Side-chain replacements in a minibinder against a LytTr domain protein

The target is a LytTr DNA-binding domain-containing protein from Bacillota: MRVDMNIAENIKEPYAVIHAGELTPEIAELAREISQFGTGKGIIIGNLDDRKVVINPESIVLIRVVVEKVYIVTDDDTYRVGKRMYELLEILGSGFMQVSKSAAINLKHLESVEPSFNGVMLLHMKNGEKEYISRKFVPQLKKYLGL

The starting binder has 68 residues: DPDELVDLSPEDARLALGMLARGIGGSPEEIVALRRQFRVELIEDGKRARVPRRHADEFRALIRALAQ

Predicted starting complex, target first:
């Protein structure tokens, strides 16, 4: 993509305009990243004991809601997060999929899917974590996997 | 300690009781298998449920997914 820059002292706040023939998922993702630039709104802070940690989105395996508290699970740790699950999903984008009212997974960390009771399916994450997808969400995951 | 028994929330305990009493899939064999797999303890006449810490996240995920 060509990028043109206009740097001038009379421009008080930086802005961007994307010129495209159609709105693609890639262009929509780019626009989202640009809108979050410098604002801190796309930064995810995890709490581990008394420490605040900036969470790398790529390290996230899954998100869980337990007793109305939101947790982010990585390979190394589980962090409590102040944001609600829907807010995290907005920040994280299409690489993450909600699998129940109380859970979402990072699709890049999904290893396998197998049947479970009553149309619920068991999800195996690459780091050994397990999560379940409820019947309501199974069609969306199957569509993603081309099943 | 991964073998430590942890209490589920009151809501999750109620879900666990309902599912184990109703039979997941309606089979007594499946209920026995599920209780053995997760080592679920129903106590106080089903008002409380406990599971080993190592199973707590998965069991919680399963009963909530089944309730949806």
């Amino acid at each position: 993509m060509r990028v043109d820059m206009n740097i001038a002292e009379n421009i008080k706040e930086p802005y961007a305009v994307i010129h495209a023939g159609e709105l693609t998922p890639e262009i929509a993702e780019l626009a989202r990243e640009i809108s979050q630039f410098g604002t801190g709104k796309g930064i995810i802070i995890g709490n581990l004991d008394d420490r605040k940690v900036v969470i790398n989105p790529e390290s996230i395996v899954l998100i869980r809601v337990v007793v109305e508290k939101v947790y982010i699970v990585t390979d190394d740790d589980t962090y409590r997060v102040g944001k609600r699950m829907y807010e995290l999903l907005e920040i994280l984008g299409s690489g993450f999929m909600q699998v129940s009212k109380s859970a979402a997974i990072n699709l890049k960390h999904l290893e396998s899917v197998e049947p479970s009771f009553n149309g619920v399916m068991l999800l195996h994450m690459k780091n050994g974590e397990k999560e379940y997808i409820s019947r309501k969400f199974v069609p969306q995951l199957k569509k993603y996997l081309g099943l | 300690d991964p073998d430590e028994l942890v209490d589920l929330s009151p809501e999750d305990a109620r879900l666990a009781l309902g599912m184990l009493a109703r039979g997941i899939g309606g089979s007594p064999e499946e209920i026995v298998a599920l209780r053995r797999q997760f080592r679920v303890e129903l106590i106080e006449d089903g008002k409380r449920a406990r599971v080993p810490r190592r199973h707590a996240d998965e069991f919680r995920a399963l009963i909530r997914a089944l309730a949806q």

All structures and binding changes here are computational predictions, not experimental observations.

The site spans several target strands and loops. Binder Ile24, in a loop, and Glu30 and Leu34, on helix 2, gather around target Phe117. On binder helix 3, Glu58 forms a salt bridge with target Lys130 and a hydrogen bond to Tyr132, Leu62 rests on target Tyr132, and Arg64 hydrogen-bonds to the backbone of target Val65. Binder Ala65 meets target Val120 and Ser134, and binder Leu66 meets target Phe117 and Val120. The binder's terminal Gln68 hydrogen-bonds to target Ser134 and the Lys101 backbone. Each variant is made from and compared with the working design, meaning the best sequence so far.

Following E30L, the binder is predicted to hold the target less tightly. Glu30 lies against target Phe117, and leucine might seem a natural partner for that ring, but the variant has no reliable pose to explain the loss. Glu30 stays.

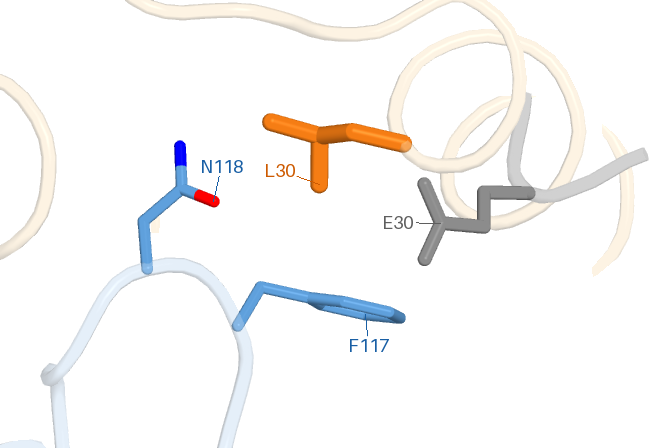
E30L near target Phe117 and Asn118, with the old side chain in gray, the new one in orange and target residues in blue. The close-ups each come from a single predicted structure, whose polar contacts are dashed; only those that persist from model to model count as bonds in the text.

The predicted effect of G26L is an improvement. This loop glycine has no steady contact with the target, and leucine only grazes target Phe117 and Asn118. Nearby, however, the binder's Gly25 backbone gains a hydrogen bond to target Asn118, binder Glu30 gains one to that residue's backbone, and binder Ala33 settles against Phe117. Leucine may steady the loop and position its neighbours. G26L enters the working design.

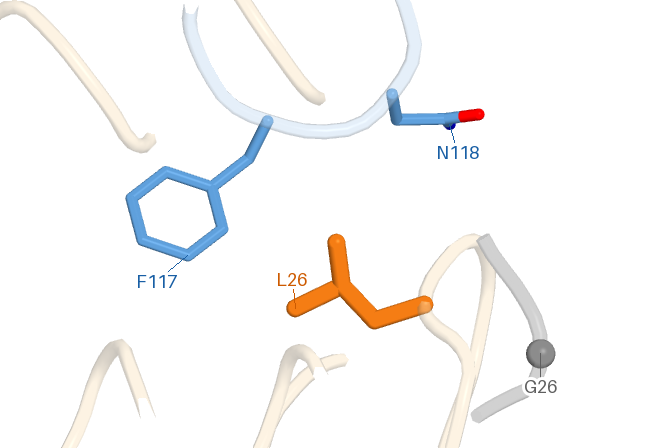
G26L beside target Phe117 and Asn118, with the old binder laid onto the new pose.

For the A65R variant, the interface is modelled to bind far worse. Ala65 fits against target Val120, Tyr132 and Ser134, whereas the arginine variant cannot be placed with confidence. There is probably too little room for a long, charged side chain.

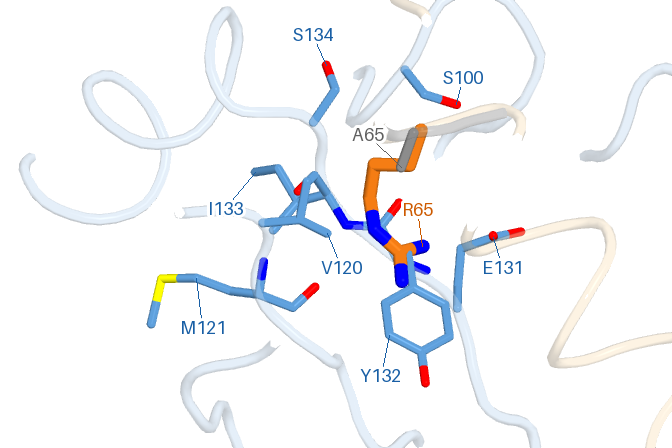
A65R laid onto the earlier pose, among target residues including Val120, Tyr132 and Ser134.

A33E/E58Y gives a worse predicted binder. Beforehand, Ala33 touches target Phe117, and Glu58 bonds with target Lys130 and Tyr132. No dependable pose emerges afterwards. Putting a charge beside the phenyl ring or giving up the salt bridge could each be costly, and this pair cannot separate them.

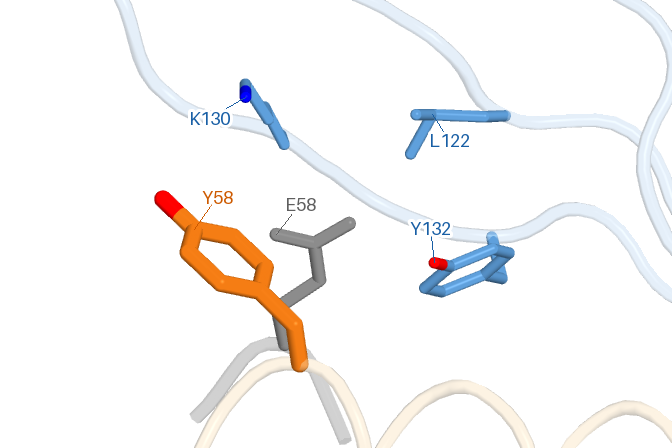
E58Y with target Leu122, Lys130 and Tyr132.

Computed against the working design, E41V comes out about flat for binding. The position lies on binder strand 2, where neither glutamate nor valine keeps any contact with the target, which probably explains the indifference. Glu41 is retained.

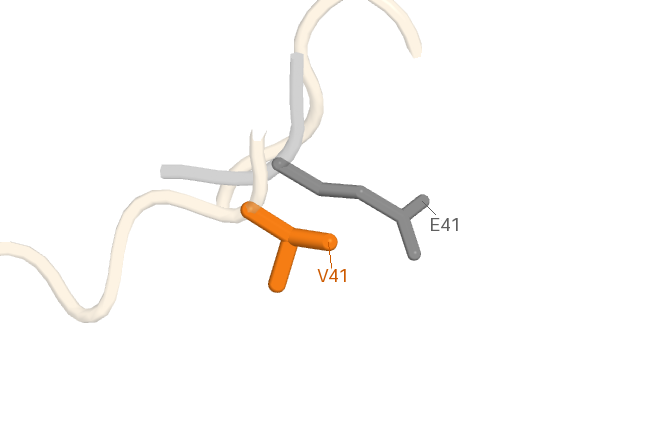
E41V, with no target residue close enough to be drawn.

L26Q in the binder is expected to weaken binding. Leucine brushes target Phe117 and Asn118, while glutamine brushes only Asn118. Since leucine outranks both glycine and glutamine, its hydrophobic character may matter beyond simply restricting the loop, though such light contacts are thin evidence.

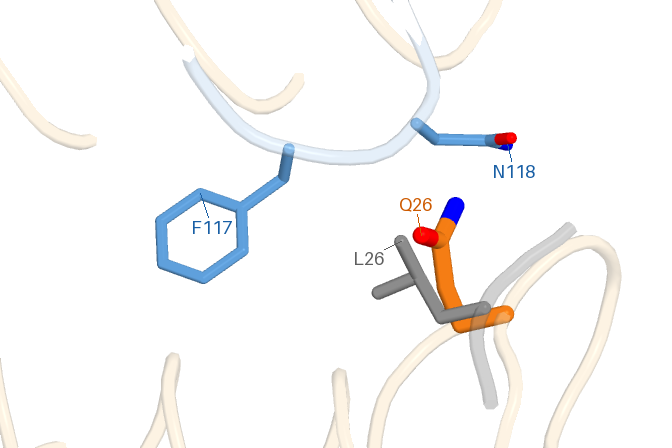
L26Q next to target Phe117 and Asn118.

Following Q68D, the binder is predicted to bind more tightly. Both terminal residues lie against target Ser100, Lys101 and Ser134, with hydrogen bonds to the Lys101 backbone and Ser134, so the contacts do not explain the gain. Added negative charge may suit the nearby lysine. Q68D is carried forward with G26L.

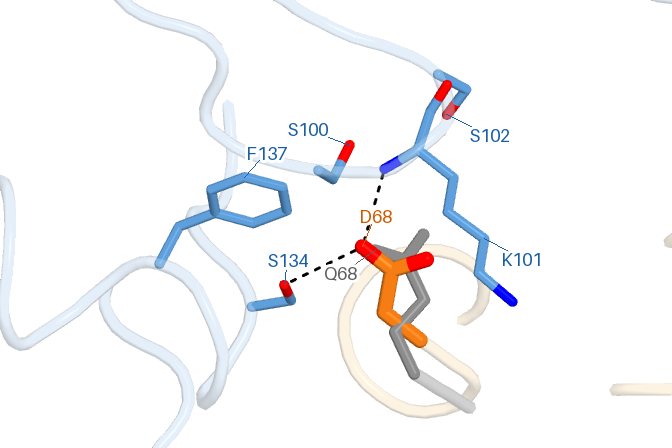
Q68D among target Ser100, Lys101, Ser102, Ser134 and Phe137.

The computed effect of F38M on binding is a large reduction. On helix 2, phenylalanine and methionine alike make only glancing contact with target Tyr132, so the interface offers no clear cause. The rigid ring may support the binder's own fold in a way that flexible methionine cannot.

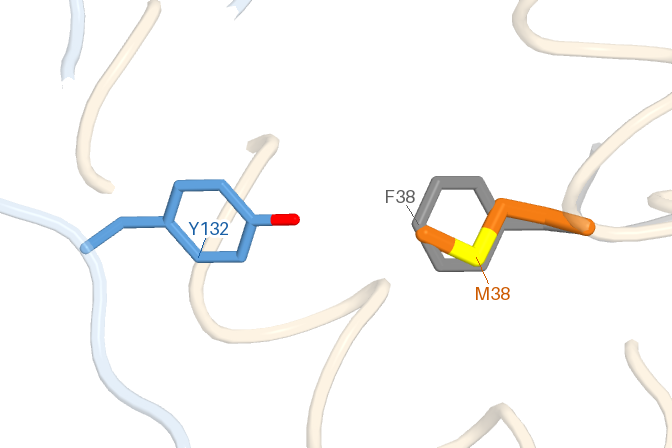
F38M near target Tyr132.

For the A61R/L62Y variant, predicted binding is far worse. On helix 3, Ala61 only skims target Glu131 and Tyr132. Arginine makes a salt bridge with Glu131 but also presses against the like charge of target Arg64. Tyrosine at binder position 62 keeps leucine's contact with target Tyr132, loses Phe117, touches Val120 and hydrogen-bonds to Ser116.

Elsewhere, binder Glu30 loses its bond to target Asn118, Glu58 its packing against target Lys130, and Asp68 its contact with target Ser100. The larger side chains may gain their new contacts by shifting the whole interface, though neither can be blamed alone.

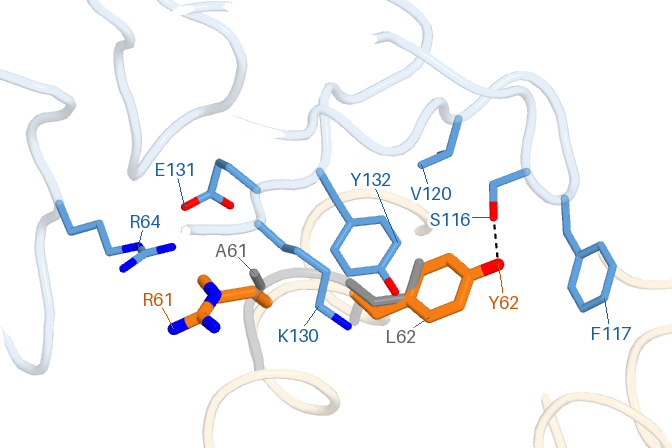
A61R/L62Y with target residues including Arg64, Ser116, Phe117, Glu131 and Tyr132.

L62D makes a far worse binder in the prediction. Leu62 lies against the rings of target Phe117 and Tyr132, and the aspartate variant finds no trustworthy pose. Burying a short carboxylate there would probably strip away its water without supplying an opposite charge.

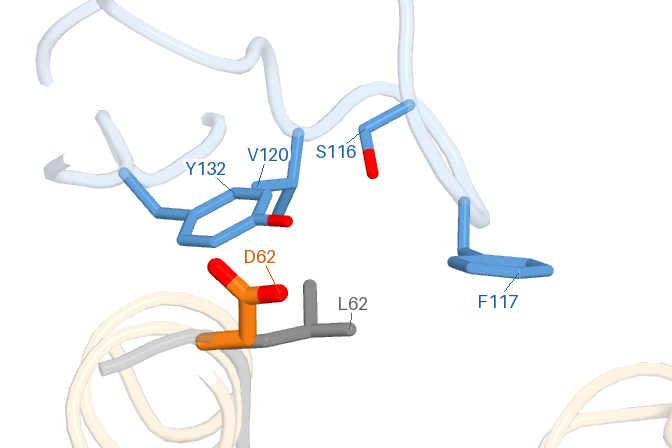
L62D laid onto the earlier pose, with target Ser116, Phe117, Val120 and Tyr132.

Computed against the working design, E30S is negative for binding. Serine still touches target Phe117 but lacks glutamate's hydrogen bond to the Asn118 backbone. Together with the leucine result, this suggests that the position needs both reach and a polar tip.

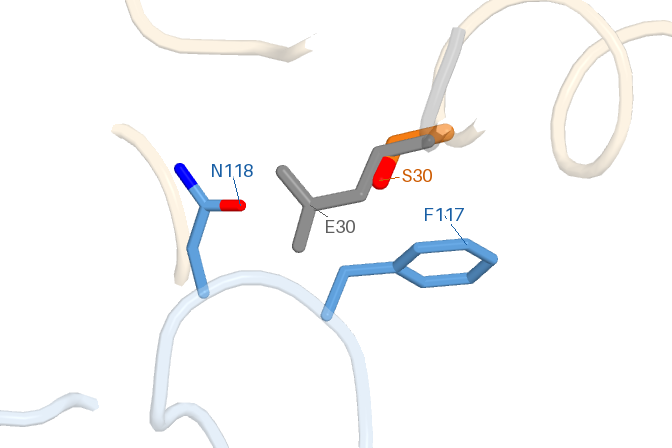
E30S beside target Phe117 and Asn118.

L66S in the binder greatly weakens modelled binding. Leucine covers target Phe117 and Val120, whereas serine hardly reaches Val120. Binder Leu26 now leans on Phe117, but binder Ala33 leaves that ring, and binder Gly25 and Glu30 lose their bonds to target Asn118. Hydrophobic bulk on helix 3 seems to help hold the neighbouring polar contacts in place.

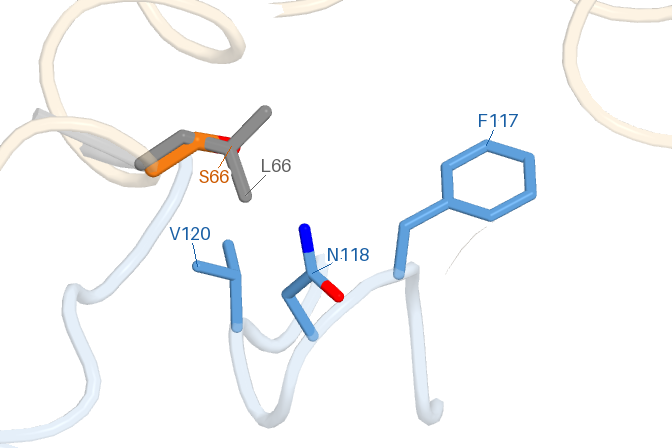
L66S with target Phe117, Asn118 and Val120.

Following L34M/R64Q, the binder is expected to bind more tightly. Methionine rests on target Phe117 as leucine does. Binder Arg64, by now only in light contact with target Val65, Val67 and Ser102, becomes a glutamine that just grazes Ser102. Meanwhile, binder Asp68 gains a salt bridge with target Lys136. Methionine may fit the ring better, or removing a positive charge may free Asp68 to pair with the target. Neither replacement is isolated, and both join the working design.

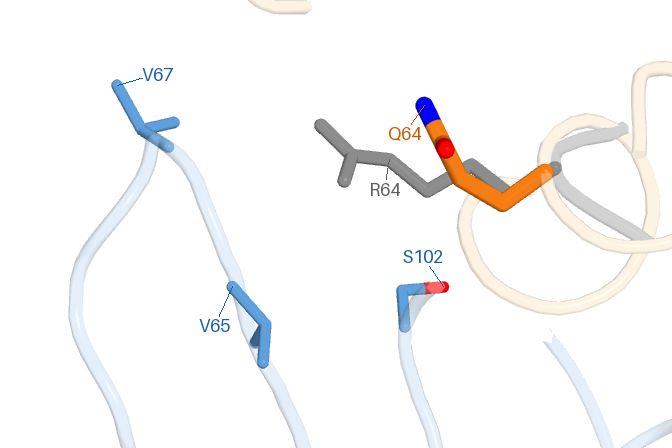
R64Q near target Val65, Val67 and Ser102.

The predicted effect of M34L/E58K is a large reduction in binding. Leucine at position 34 preserves the contact with target Phe117. Lys58 still touches target Tyr132, but loses the hydrogen bond and puts a positive charge beside target Lys130 in place of the salt bridge. Binder Arg60 also leaves target Val66, and binder Ala65 leaves Tyr132. Repulsion is a plausible cause, although the return to leucine may contribute.

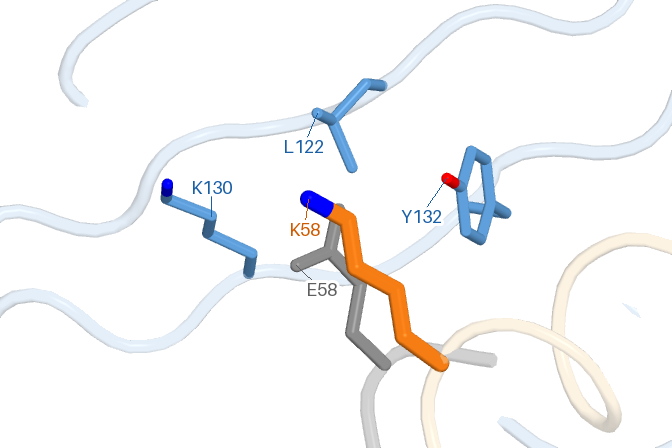
E58K with target Leu122, Lys130 and Tyr132.

For the A65T variant, the interface is computed to bind far worse. Threonine meets target Val120, Tyr132 and Ser134 just as alanine does, yet binder Asp68 loses its bonds to target Ser134 and Lys136, and binder Arg60 parts from target Val66. As with arginine, size is the likely problem: even a small branch may wedge helix 3 out of position.

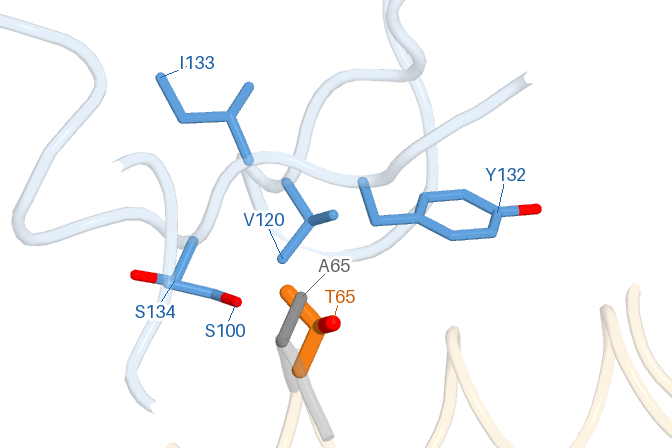
A65T among target Ser100, Val120, Tyr132, Ile133 and Ser134.

D68Q yields a worse predicted binder. Aspartate here hydrogen-bonds to target Ser134 and pairs with Lys136. Glutamine gives up both, lying against target Ser100 and Lys101 and bonding to the latter's backbone. This agrees with the earlier comparison and supports a preference for negative charge, so Asp68 stays.

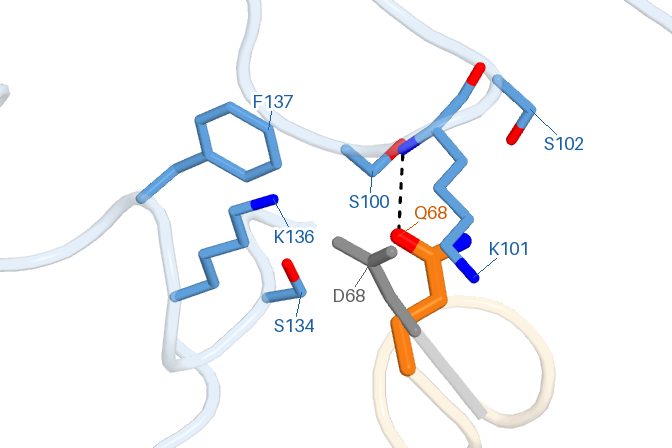
D68Q with target residues including Ser100, Lys101, Ser134 and Lys136.

Computed against the working design, M34E is strongly negative for binding. Methionine lies on target Phe117, while the glutamate variant has no well-defined placement. Both leucine and methionine are accommodated here, so the likely trouble is charge against a nonpolar ring.

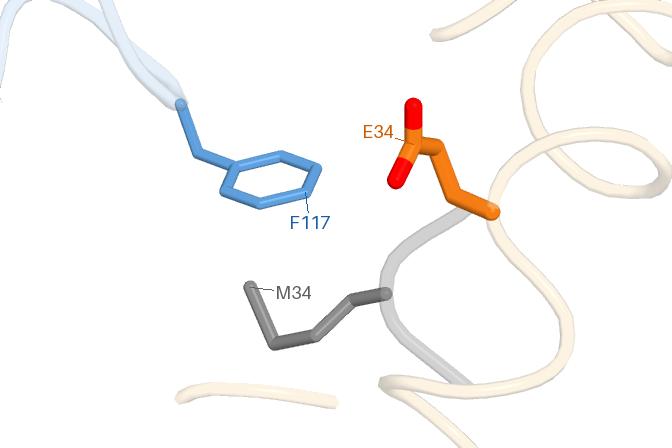
M34E laid onto the earlier pose, beside target Phe117.

G25L/L66T in the binder is predicted to weaken binding. Loop position 25 keeps its hydrogen bond to target Asn118, which uses the binder's backbone. Threonine at 66 only skims target Asn118 and Val120, where leucine sits firmly on Phe117 and Val120, and binder Ala65 loses Val120 too. This resembles the loss of packing with serine, but a cost from G25L cannot be excluded.

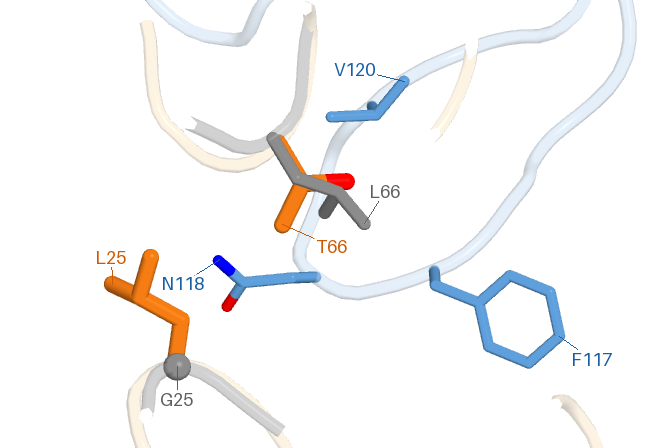
G25L/L66T with target Phe117, Asn118 and Val120.

Following M34A/L62A, the binder is expected to bind far less tightly. Met34 and Leu62 both contact target Phe117, and Leu62 also meets Tyr132. With alanines, no convincing pose remains. Methyl groups are probably too short to cover these rings, though each replacement's share is unknown.

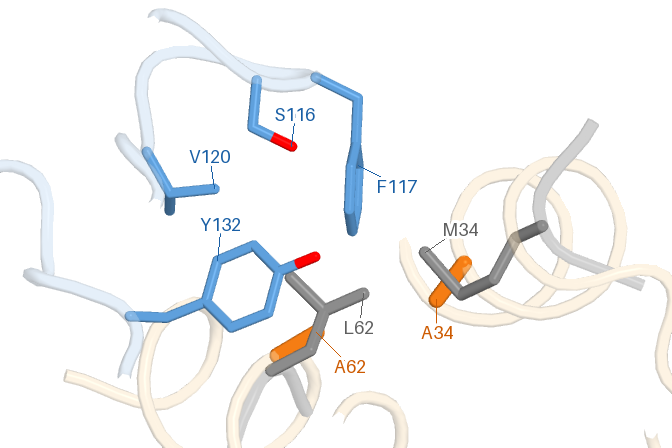
M34A/L62A with target Ser116, Phe117, Val120 and Tyr132.

The best design overall carries G26L/L34M/R64Q/Q68D. It ranks far above the start in predicted binding, and its interface is modelled with confidence. Its sequence is: DPDELVDLSPEDARLALGMLARGIGLSPEEIVAMRRQFRVELIEDGKRARVPRRHADEFRALIQALAD

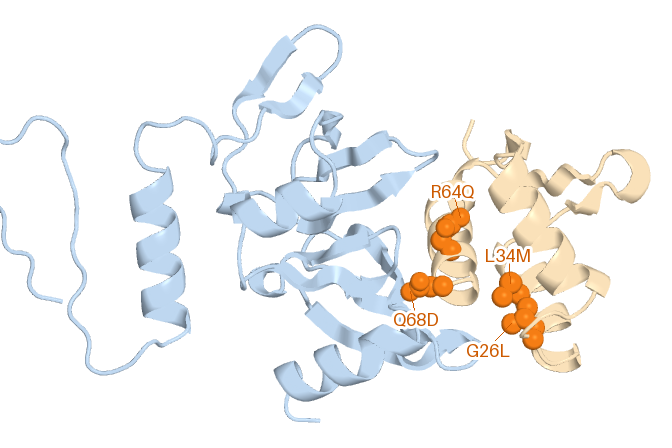
The whole final complex, with the target in pale blue, the binder in pale orange and side chains that differ from the start as orange spheres.

For this target, the predictions favor hydrophobic cover over Phe117, Val120 and Tyr132, supplied by binder Met34, Leu62 and Leu66 together with Ala33 and a closely fitting Ala65. They also favor binder Leu26 and Phe38, although neither makes much direct contact. Around that patch, acidic side chains are preferred: binder Glu30 for the target's Asn118 backbone, Glu58 for target Lys130 and Tyr132, and Asp68 for target Ser134 and Lys136. The binder's Gly25 backbone adds a hydrogen bond to Asn118, while its Gln64 is supported only in company with Met34.

On the binder, the predictions argue against negative charge at 34 or 62, side chains larger than alanine at 65, small polar residues at 66 and, less certainly, positive charge facing target Lys130 or Arg64. They favor keeping the existing packing and surrounding bonds intact over adding contacts that disturb them.